# Reworking a nanobody against a Kordia NTF2 family protein

The target is a nuclear transport factor 2 family protein from Kordia, and the binder is a nanobody. Each chain is numbered sequentially as shown.

Target sequence: MKQLIIILFLGFSINSFAQNQKIPHAEAVKTIDGVLTRMLQLLSVEKGETIDTESLRKLFLTNATFSVRAPDKSYPNPFETVSLDDFIASLKDSYYEQGFEEKEIGKVVNEFNGIANVFQSFKGSDSEENTQKGINSYQLVYLENRWWIANMIWTFETDTVKIPKKYLQKGK

Starting binder sequence: QVQLVESGGGLVRTGGSLRLSCAASGSDVRILSVKWYRQAPGLQREWIATIFSLGFQHYASSVEGRFTGSRENEETVYLYLNNLEPEDTAVYYCEVRLRGSDETYWGQGTQVTVSS

Predicted structure:
């Protein structure tokens, strides 16, 4: 009788529940940290999963833009900007079916009266354990009782340009 | 309506280099991403590289450090093949995703032959 009770609790605690739990949309969008946490959780997938692009789309304004600045001359273009639709389409690539993780390693938040900007330091990792660090720069707006991501610009570390320590702090 | 042409293959000695081209043509063609594959005789098609217009570039471990993608313009992407080995002998294909579309397009392939 006591062993049956223990087995039920162990089954519950062994579930991947704690490791793969994502913040629900309604809770996430109440705060800047929540929105950005959910975005990175949705971008992070295990092998055999696909990115939930429909849930991810809901974090952004429909006219949001997504830009990358080339970190050095090895990149073909110095600056590229795409729409939300094209950003989402790129995330449907089968590359992400092998497992991908992006996590925050620091954040600085500036907020005033329903607008915000964020420098978020990130580390991306793929299934072959290749890693890449950089900064996501966000503009956010508070509308309709929630936060929205209005745009993103990002770039990467190079061998000679590293993320300054001031951007490796826990978010405020 | 959209046409993809791979080119730049050929015969090269071990240790040599080639530049492959993946060129898209058609109305309002703008490349969002290019994936490169190769197929050696009697083997399954193997993914080797993905080049996103958003700056991400990913390579299979078998070619990492030897193969490098670049984007020439909105319609053309290159794959530089360096330090080629006989095991790199294959037909090379590109698969292109265009901006404003969820569909992808394939070219006919270009032969790469690496002699001892």
């Amino acid at each position: 009788m006591k062993q049956l009770i223990i087995i039920l609790f162990l089954g519950f605690s062994i579930n991947s529940f704690a490791q793969n739990q994502k913040i629900p949309h309604a809770e996430a969008v109440k705060t800047i940290d929540g929105v950005l946490t959910r975005m990175l959780q949705l971008l992070s997938v295990e092998k055999g999963e696909t990115i939930d692009t429909e849930s991810l789309r809901k974090l952004f304004l429909t006219n949001a833009t997504f830009s990358v600045r080339a970190p050095d001359k090895s990149y073909p273009n110095p600056f590229e900007t795409v729409s939300l639709d094209d950003f989402i389409a790129s995330l449907k690539d089968s590359y992400y079916e092998q497992g991908f993780e992006e996590k925050e390693i620091g954040k600085v938040v500036n907020e005033f009266n329903g607008i915000a900007n964020v420098f978020q330091s990130f580390k991306g990792s793929d299934s072959e354990e290749n890693t890449q660090k950089g900064i996501n720069s966000y503009q956010l707006v508070y509308l309709e009782n929630r936060w929205w991501i209005a745009n993103m610009i990002w770039t990467f570390e190079t061998d000679t340009v590293k993320i300054p320590k001031k951007y490796l702090q826990k978010g405020k | 309506q959209v046409q993809l042409v791979e080119s730049g293959g050929g015969l090269v000695r071990t240790g040599g280099s080639l530049r492959l081209s993946c060129a898209a043509s058609g109305s309002d063609v703008r490349i969002l991403s290019v994936k490169w594959y190769r197929q050696a005789p009697g083997l399954q098609r193997e993914w080797i590289a993905t080049i996103f217009s958003l700056g991400f570039q990913h390579y299979a471990s078998s070619v990492e450090g030897r193969f490098t993608g670049s984007r020439e313009n909105e319609e053309t992407v290159y794959l530089y093949l360096n330090n080629l080995e006989p095991e790199d002998t294959a037909v090379y294909y590109c698969e292109v995703r265009l901006r404003g579309s969820d569909e992808t397009y394939w070219g006919q392939g270009t032969q790469v032959t690496v002699s001892s």

Every structure and every verdict on binding below is a prediction resting on a modelled interface, not a measurement.

## Lys35Arg and Asp102Trp

Lys35, in the binder's first loop (CDR1), packs on the target's Asp93, forms a salt bridge with it and hydrogen-bonds to Ser94. Asp102, in CDR3, lightly touches the target's Ala89 and Lys92. The first step changes both, to Arg and Trp. Where is this variant predicted to land relative to the reference, here the starting design?

Far below it, so the reference stays. The model settles on no trustworthy arrangement, so there are no new contacts to read. Arg keeps the positive charge of Lys, so charge alone does not explain the fall, and the two mutations cannot be separated.

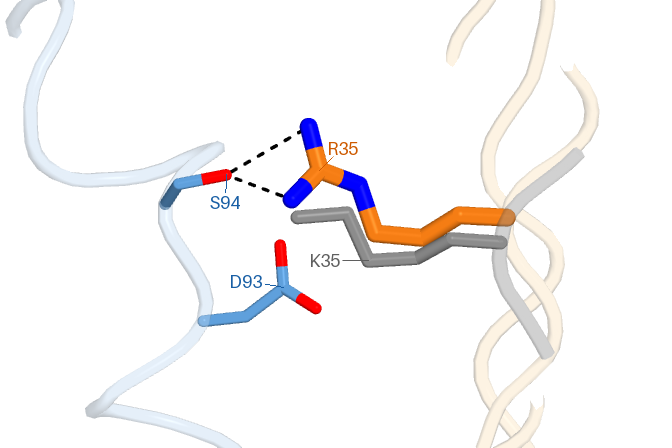
Close-up of Lys35Arg, with the old side chain in gray, the new one in orange and the target's Asp93 and Ser94 in blue. Each close-up shows one of several predicted models, with close polar atoms joined by dashes; the description keeps to bonds found in a majority of the models.

## Phe52Leu, Phe56Leu and Arg99Trp

In CDR2, Phe52 packs on the target's Ser90, Asp93 and Tyr96, and Phe56 on Trp154 and Phe156. In CDR3, Arg99 forms a salt bridge with Glu80 and packs on Asp86. Is the binder predicted to be a worse one after these three mutations than the reference is?

Yes, it is predicted to bind worse, and the reference is kept. Leu52 now meets Asp93, Tyr95 and Tyr96, Leu56 meets only Tyr96, and Trp99 packs on Val82, Asp86 and Ser90. Elsewhere, binder residues Leu32 and Lys35 lose their packing on the target. One possible reason is that Leu, smaller than Phe and not aromatic, covers the target less well at position 52, but the step does not isolate it.

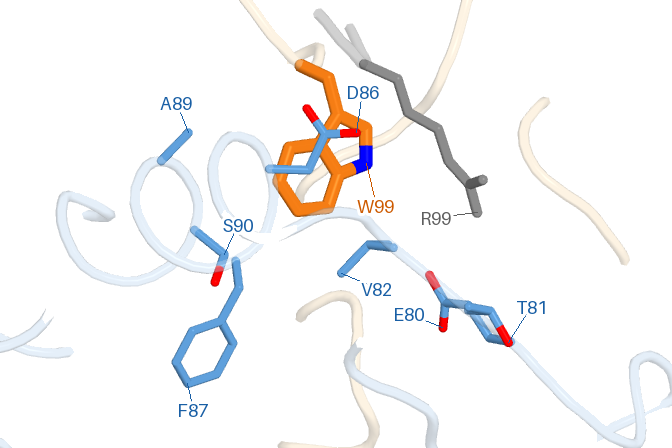
Close-up of Arg99Trp, with the target's Glu80, Val82, Asp86 and Ser90 among the residues drawn.

## Ser53Asn and Leu54Tyr

Ser53 in CDR2 only grazes the target's Val68, Glu80 and Val82. Its neighbor Leu54 packs on Val82, Phe87 and Trp154, a largely greasy patch. True or false: the variant with Asn53 and Tyr54 is predicted to bind the target less tightly than the reference does.

True; it is predicted to bind less tightly, and the reference does not change. Asn53 still only grazes Val68 and Glu80. Tyr54 packs on Val68, Ser90 and Trp154, giving up Val82 and Phe87. Tyr is larger than Leu and carries a polar hydroxyl, which probably suits this patch less well.

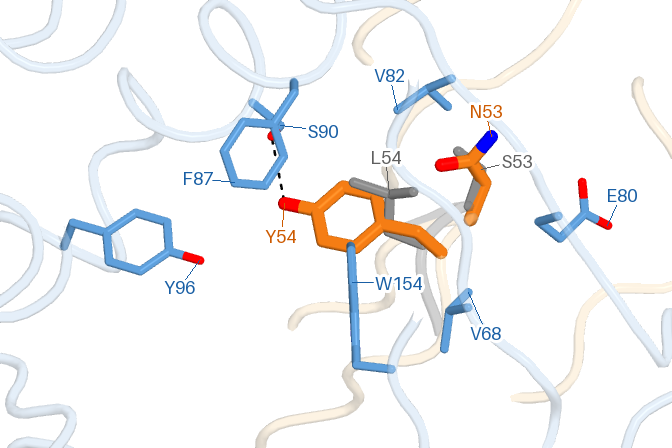
Close-up of Leu54Tyr and Ser53Asn, with the target's Val68, Val82, Phe87 and Trp154 among the residues drawn.

## Leu32Asp, Leu54Phe and Asp102Asn

Leu32 in CDR1 packs on the target's Asp86, Leu54 fills the greasy patch just described, and Asp102 makes only light contact with Ala89 and Lys92. This step turns them into Asp, Phe and Asn. Would the trio be expected to compromise the hold of the binder on the target?

Yes, severely, according to the prediction, so the reference stands. No dependable pose emerges, and the new side chains cannot be placed. A plausible contributor is Asp32, which would set a negative charge near the target's negative Asp86.

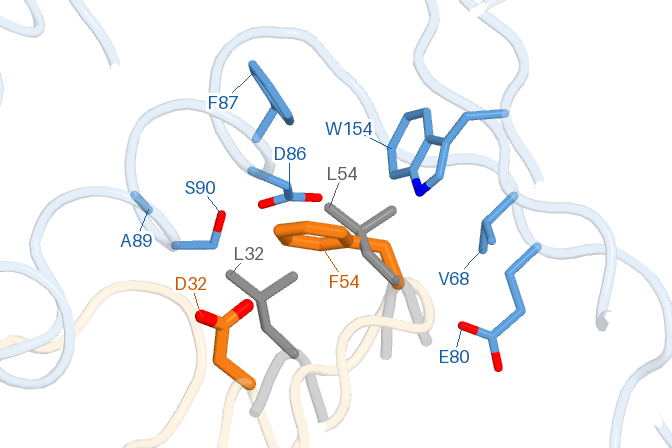
Close-up of Leu54Phe and Leu32Asp, with the target's Val68, Asp86, Phe87 and Trp154 among the residues drawn.

## Leu32Met, Leu54Thr and Tyr59Asp

Leu32 and Leu54 change again, now to Met and Thr, while Tyr59, at the end of CDR2 and lightly touching the target's Glu128, becomes Asp. It would be good to know how this variant is predicted to compare with the reference in affinity for the target.

It falls far short, and the reference is unchanged. Once more the model offers no reliable pose. Asp59 would bring a negative charge toward negative Glu128, which may be part of the trouble, though any of the three mutations could be responsible.

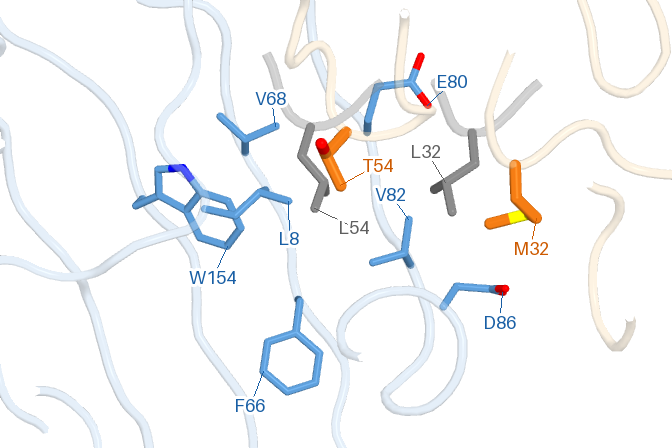
Close-up of Leu54Thr and Leu32Met, with the target's Val68, Val82, Asp86 and Trp154 among the residues drawn.

## Ser33Ile and Phe56Leu

Ser33 in CDR1 has no steady contact with the target. Phe56 in CDR2 packs on Trp154 and Phe156. What is the expected effect on binding of making them Ile and Leu?

The pair is expected to enhance binding, and this variant becomes the reference. Ile33 packs on the target's Asp93, while Leu56 lightly touches Tyr95, Tyr96 and Gln132. Binder residue Arg71 also picks up packing on Asn77, though Lys35 no longer packs on Asp93 and His58 loses a hydrogen bond to Tyr95. The likeliest gain is at position 33, where a larger, greasier side chain covers surface that Ser left alone.

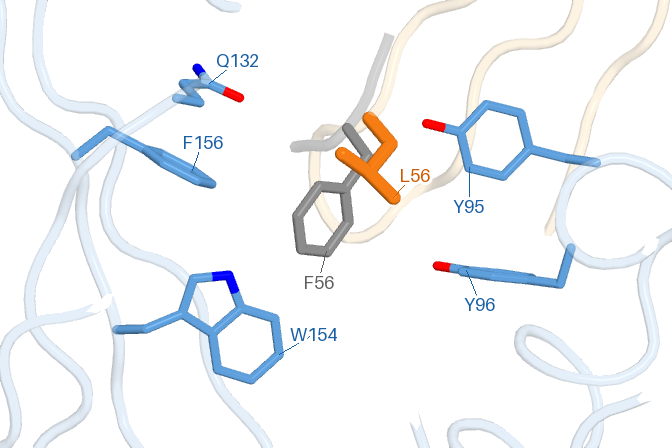
Close-up of Phe56Leu, with the target's Tyr95, Tyr96, Gln132, Trp154 and Phe156 drawn.

## Ser53Lys and Arg99Ser

In the new reference, Ser53 packs on the target's Glu80. Arg99 forms a salt bridge with Glu80, hydrogen-bonds to the backbone of Thr81 and packs on Asp86. Where is the variant with Lys53 and Ser99 predicted to land relative to the reference?

Above it, so both mutations are carried forward. Lys53 packs on Glu80 and Val82, and Ser99 hydrogen-bonds to Asp86. The design gains even though the Arg99 salt bridge is gone. A fair inference is that Lys53 makes up for some of that loss by placing a positive charge near negative Glu80.

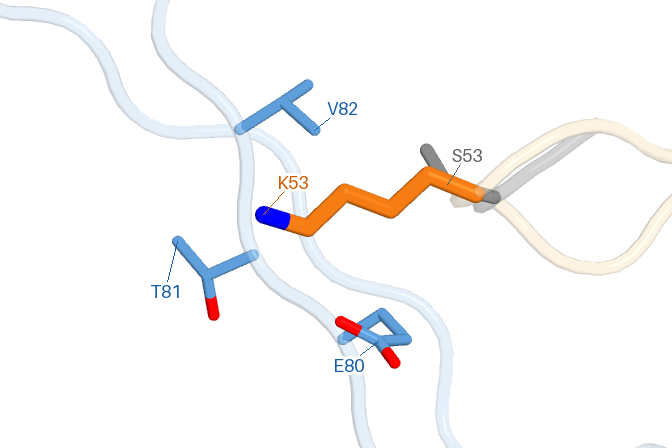
Close-up of Ser53Lys, with the target's Glu80, Thr81 and Val82 drawn.

## Gly55Leu and Ser99Arg

Gly55 in CDR2 barely meets the target's Tyr75, and Ser99 hydrogen-bonds to Asp86. This step puts Leu at 55 and returns Arg to 99. Is the result predicted to be a worse binder than the reference?

Yes, much worse, and the reference remains. Yet the new residues look busy: Leu55 packs on Val68, Ala70 and Tyr75 and its backbone hydrogen-bonds to Glu80, while Arg99 forms a salt bridge with Asp86. The whole pose shifts, however, and Phe52 and Lys53 lose packing. Leu is far bulkier than Gly, and making room for it may be what moves the binder.

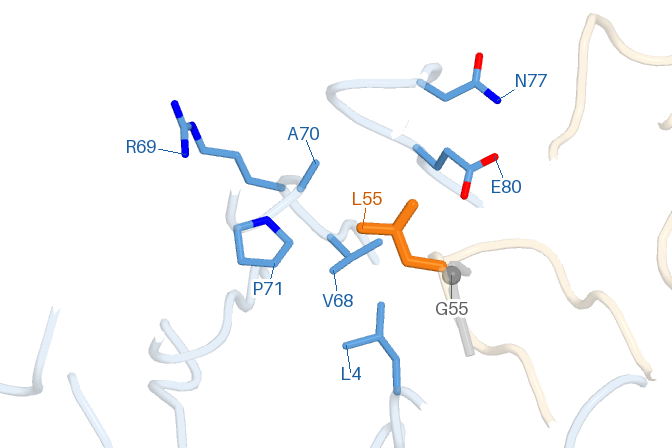
Close-up of Gly55Leu, with the target's Val68, Ala70, Asn77 and Glu80 among the residues drawn.

## Arg30Ile, Leu32Arg and Leu54Thr

Arg30 in CDR1 has no steady contact, Leu32 packs on the target's Asp86, and Leu54 packs on Val68, Val82 and Trp154. True or false: with Ile30, Arg32 and Thr54, the binder is predicted to hold the target less tightly than the reference does.

True, and by a large margin, so the reference holds. Arg32 gains a salt bridge with Asp86 and packs on Ala89, and Ile30 still finds nothing steady. Thr54 keeps only Trp154, by packing and a backbone hydrogen bond. Thr is smaller and more polar than Leu, so the loss of greasy contact with Val68 and Val82 probably outweighs the new salt bridge.

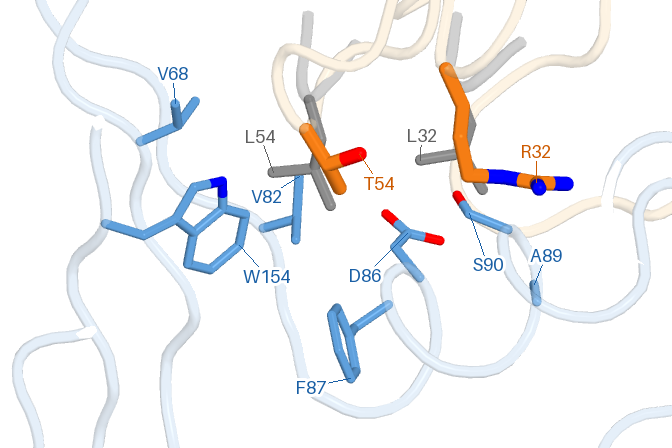
Close-up of Leu54Thr and Leu32Arg, with the target's Val68, Val82, Asp86 and Trp154 among the residues drawn.

## Phe52His and Gly100Arg

Phe52 packs on the target's Ser90, Asp93, Tyr95 and Tyr96. Gly100 in CDR3 makes a backbone hydrogen bond to Asp86. Would changing them to His and Arg be likely to compromise the binder's hold?

Yes, the prediction says it would, and the reference is retained. His52 packs on Tyr95 and hydrogen-bonds to Tyr96, but no longer covers Ser90 or Asp93. Arg100 only brushes Ala89, the pose shifts, and Ser99 loses its hydrogen bond to Asp86. His is smaller and more polar than Phe, which may explain the thinner coverage, though Arg100 could matter as much.

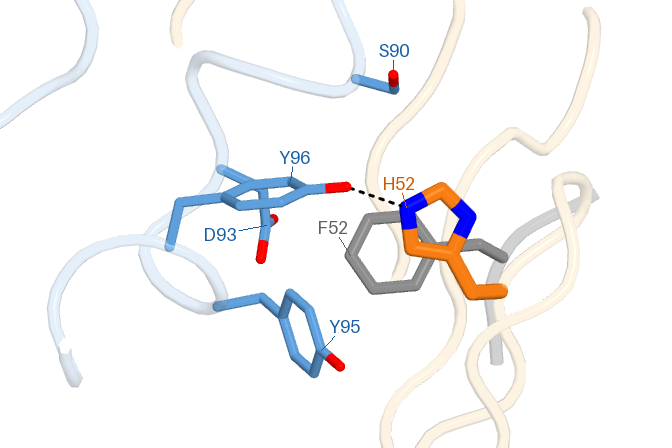
Close-up of Phe52His, with the target's Ser90, Asp93, Tyr95 and Tyr96 drawn.

## Ile33Thr and Gly55Asp

Ile33 packs on the target's Asp93, and Gly55 sits lightly by Tyr75. With Thr and Asp in their places, how is the variant predicted to compare with the reference in affinity?

It falls far short of the reference, which stays in place. Thr33 hardly meets Asp93. Asp55 gains a hydrogen bond to Tyr96, but Phe52 loses Ser90 and Leu54 loses Val68. Thr is smaller and less greasy than Ile, a likely cause of the weaker contact at 33; how much each mutation costs remains open.

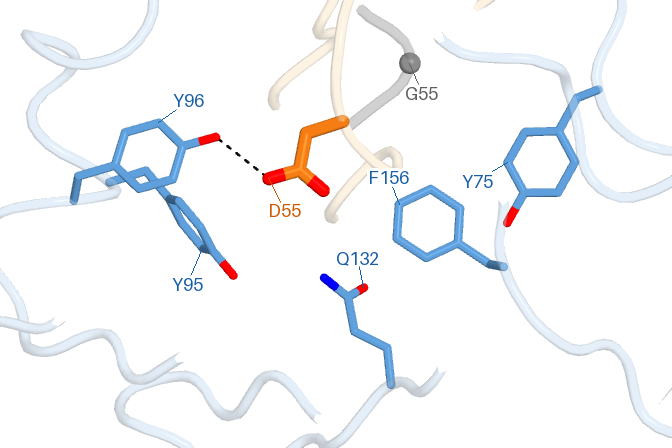
Close-up of Gly55Asp, with the target's Tyr75, Tyr95, Tyr96, Gln132 and Phe156 drawn.

## Leu54Val and Gly100Met

Leu54 packs on the target's Val68, Val82 and Trp154, and Gly100 offers its backbone hydrogen bond to Asp86. What is the expected effect on binding of Val54 together with Met100?

The pair is expected to diminish binding, so the reference is not replaced. Val54 keeps all three partners and adds Glu80 and Thr81. Met100 merely skims Asp85 and Asp86, without the hydrogen bond. That lost bond is the clearest candidate for the decline, since the contacts at 54 show no deficit.

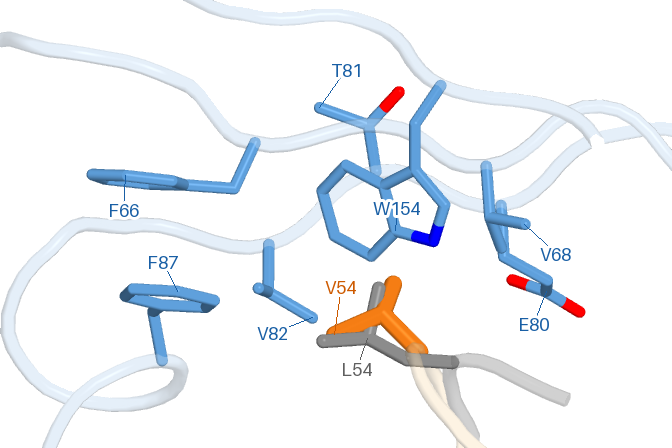
Close-up of Leu54Val, with the target's Val68, Glu80, Val82 and Trp154 among the residues drawn.

## Gln57His, Ser99Met and Gly100Ala

Gln57 in CDR2 loosely touches the target's Ser74, Tyr75 and Pro76. Ser99 and the backbone of Gly100 each hydrogen-bond to Asp86. Where is the variant with His57, Met99 and Ala100 predicted to land relative to the reference?

Below it, and the reference carries on. His57 packs on Tyr75, Ala100 keeps the backbone hydrogen bond, and Met99 packs on Val82 and Asp86. The pose shifts and Leu54 loses Val68. Met cannot offer the polar side chain that Ser gives Asp86, which may account for part of the drop.

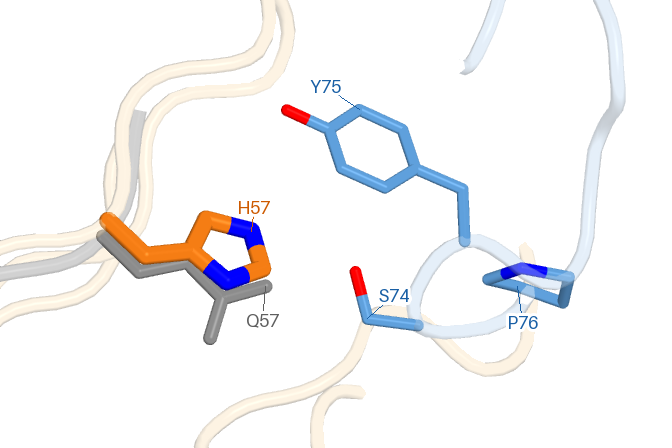
Close-up of Gln57His, with the target's Ser74, Tyr75 and Pro76 drawn.

## Leu54Gly and Gly100Ala

Leu54 still packs on the target's Val68, Val82 and Trp154, and Gly100 still hydrogen-bonds to Asp86 through its backbone. Is the binder predicted to be worse once these become Gly and Ala?

Yes, far worse, and the reference survives. Gly54 makes a backbone hydrogen bond to Glu80 but packs on nothing, and Ala100 merely grazes Asp86. Gly has no side chain to fill the greasy patch, probably a serious loss, though Ala100 also gives up a hydrogen bond.

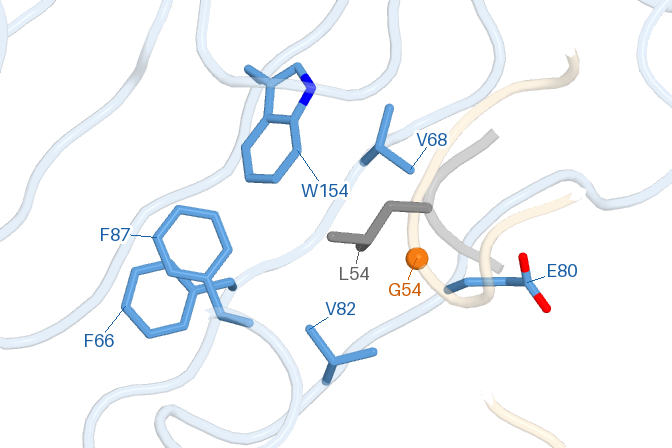
Close-up of Leu54Gly, with the target's Val68, Val82, Phe87 and Trp154 among the residues drawn.

## Gly55Ala, Gln57Glu and Arg97Leu

Gly55 barely reaches the target's Tyr75, Gln57 loosely touches Ser74, Tyr75 and Pro76, and Arg97 in CDR3 lightly touches Ala89. True or false: with Ala, Glu and Leu here, the binder is predicted to bind less tightly than the reference does.

False; it is predicted to bind more tightly, and it becomes the reference. Ala55 packs on Val68, Glu57 forms a salt bridge with Lys73 and hydrogen-bonds to Tyr75, and Leu97 has no steady contact. Phe52 gives up Ser90 and Tyr96, while Arg71 now packs on Tyr75 and Glu80. The pairing of negative Glu57 with positive Lys73 is the most evident likely benefit, but the three mutations are not separated.

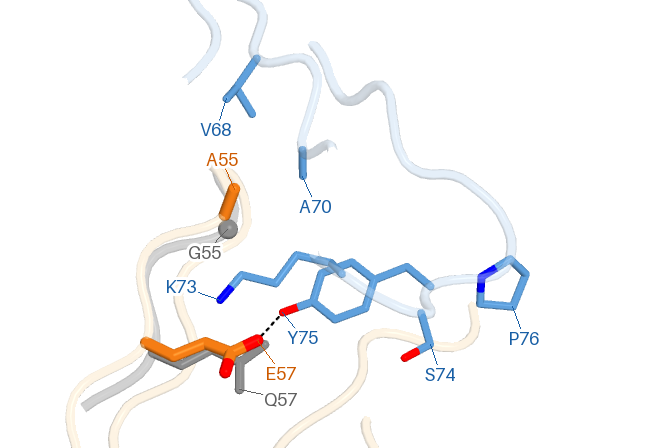
Close-up of Gln57Glu and Gly55Ala, with the target's Val68, Lys73 and Tyr75 among the residues drawn.

## Phe52Trp and Leu56Phe

In the updated reference, Phe52 packs on the target's Asp93 and Tyr95, and Leu56 on Tyr95. Would larger aromatic side chains, Trp52 and Phe56, be likely to compromise the hold?

Yes, and heavily, by the prediction; the reference is kept. Trp52 retains its partners and adds Tyr96, and Phe56 still packs on Tyr95. Arg71 loses its packing on Glu80, but the contacts as a whole do not explain so large a fall.

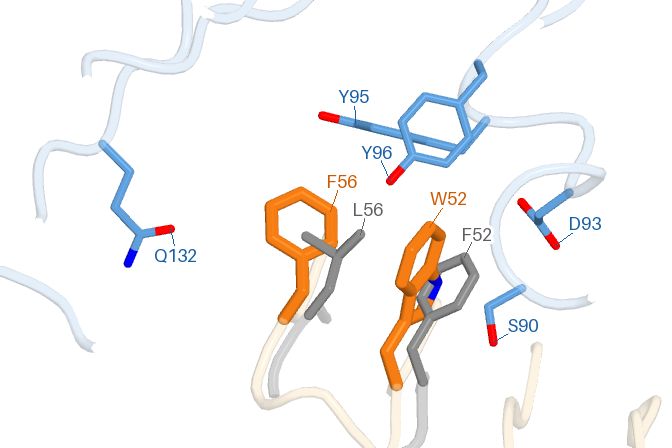
Close-up of Phe52Trp and Leu56Phe, with the target's Asp93, Tyr95 and Tyr96 among the residues drawn.

## The best design

The best design overall is the one reached with Ala55, Glu57 and Leu97. It also carries Ile33, Lys53, Leu56 and Ser99, and is predicted to bind far better than the starting design.

Final binder sequence: QVQLVESGGGLVRTGGSLRLSCAASGSDVRILIVKWYRQAPGLQREWIATIFKLALEHYASSVEGRFTGSRENEETVYLYLNNLEPEDTAVYYCEVLLSGSDETYWGQGTQVTVSS

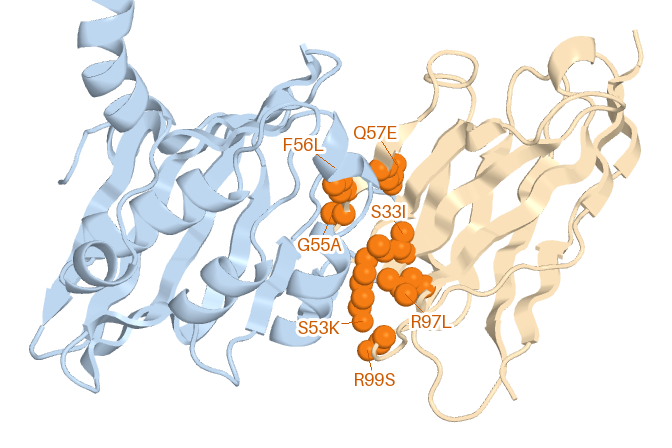
The whole final complex, with the target in pale blue, the binder in pale orange and the side chains that differ from the start as orange spheres.

## What this target wants from a binder

The predictions favor a greasy, mid-sized side chain at position 54, facing the target's Val68, Val82, Phe87 and Trp154. Leu is the best found there: Tyr, Phe, Thr, Val and Gly all appear in variants that fall, though always alongside other mutations. Phe at 52 likewise outlasts Leu, His and Trp, and Ile at 33 gives useful cover over Asp93.

Around this core, charge and polarity matter. The target's acidic Asp93 and Glu80 suit the binder's Lys35 and Arg71, which form salt bridges with them, and Lys53 also rests on Glu80. Lys73 suits an acidic partner, Glu57. Asp86 accommodates Leu32, Ser99 and the backbone of Gly100; every variant that changes Gly100 falls, even one that keeps its hydrogen bond.

The predictions advise against bulk or charge at position 55, where Ala is in the best design but Leu and Asp occur in heavy losses. They also give reason to be wary of new acidic side chains near Asp86 or Glu128, although those mutations were never tested alone. Finally, a new contact is no guarantee: several variants gain a salt bridge or hydrogen bond and are still predicted to bind worse.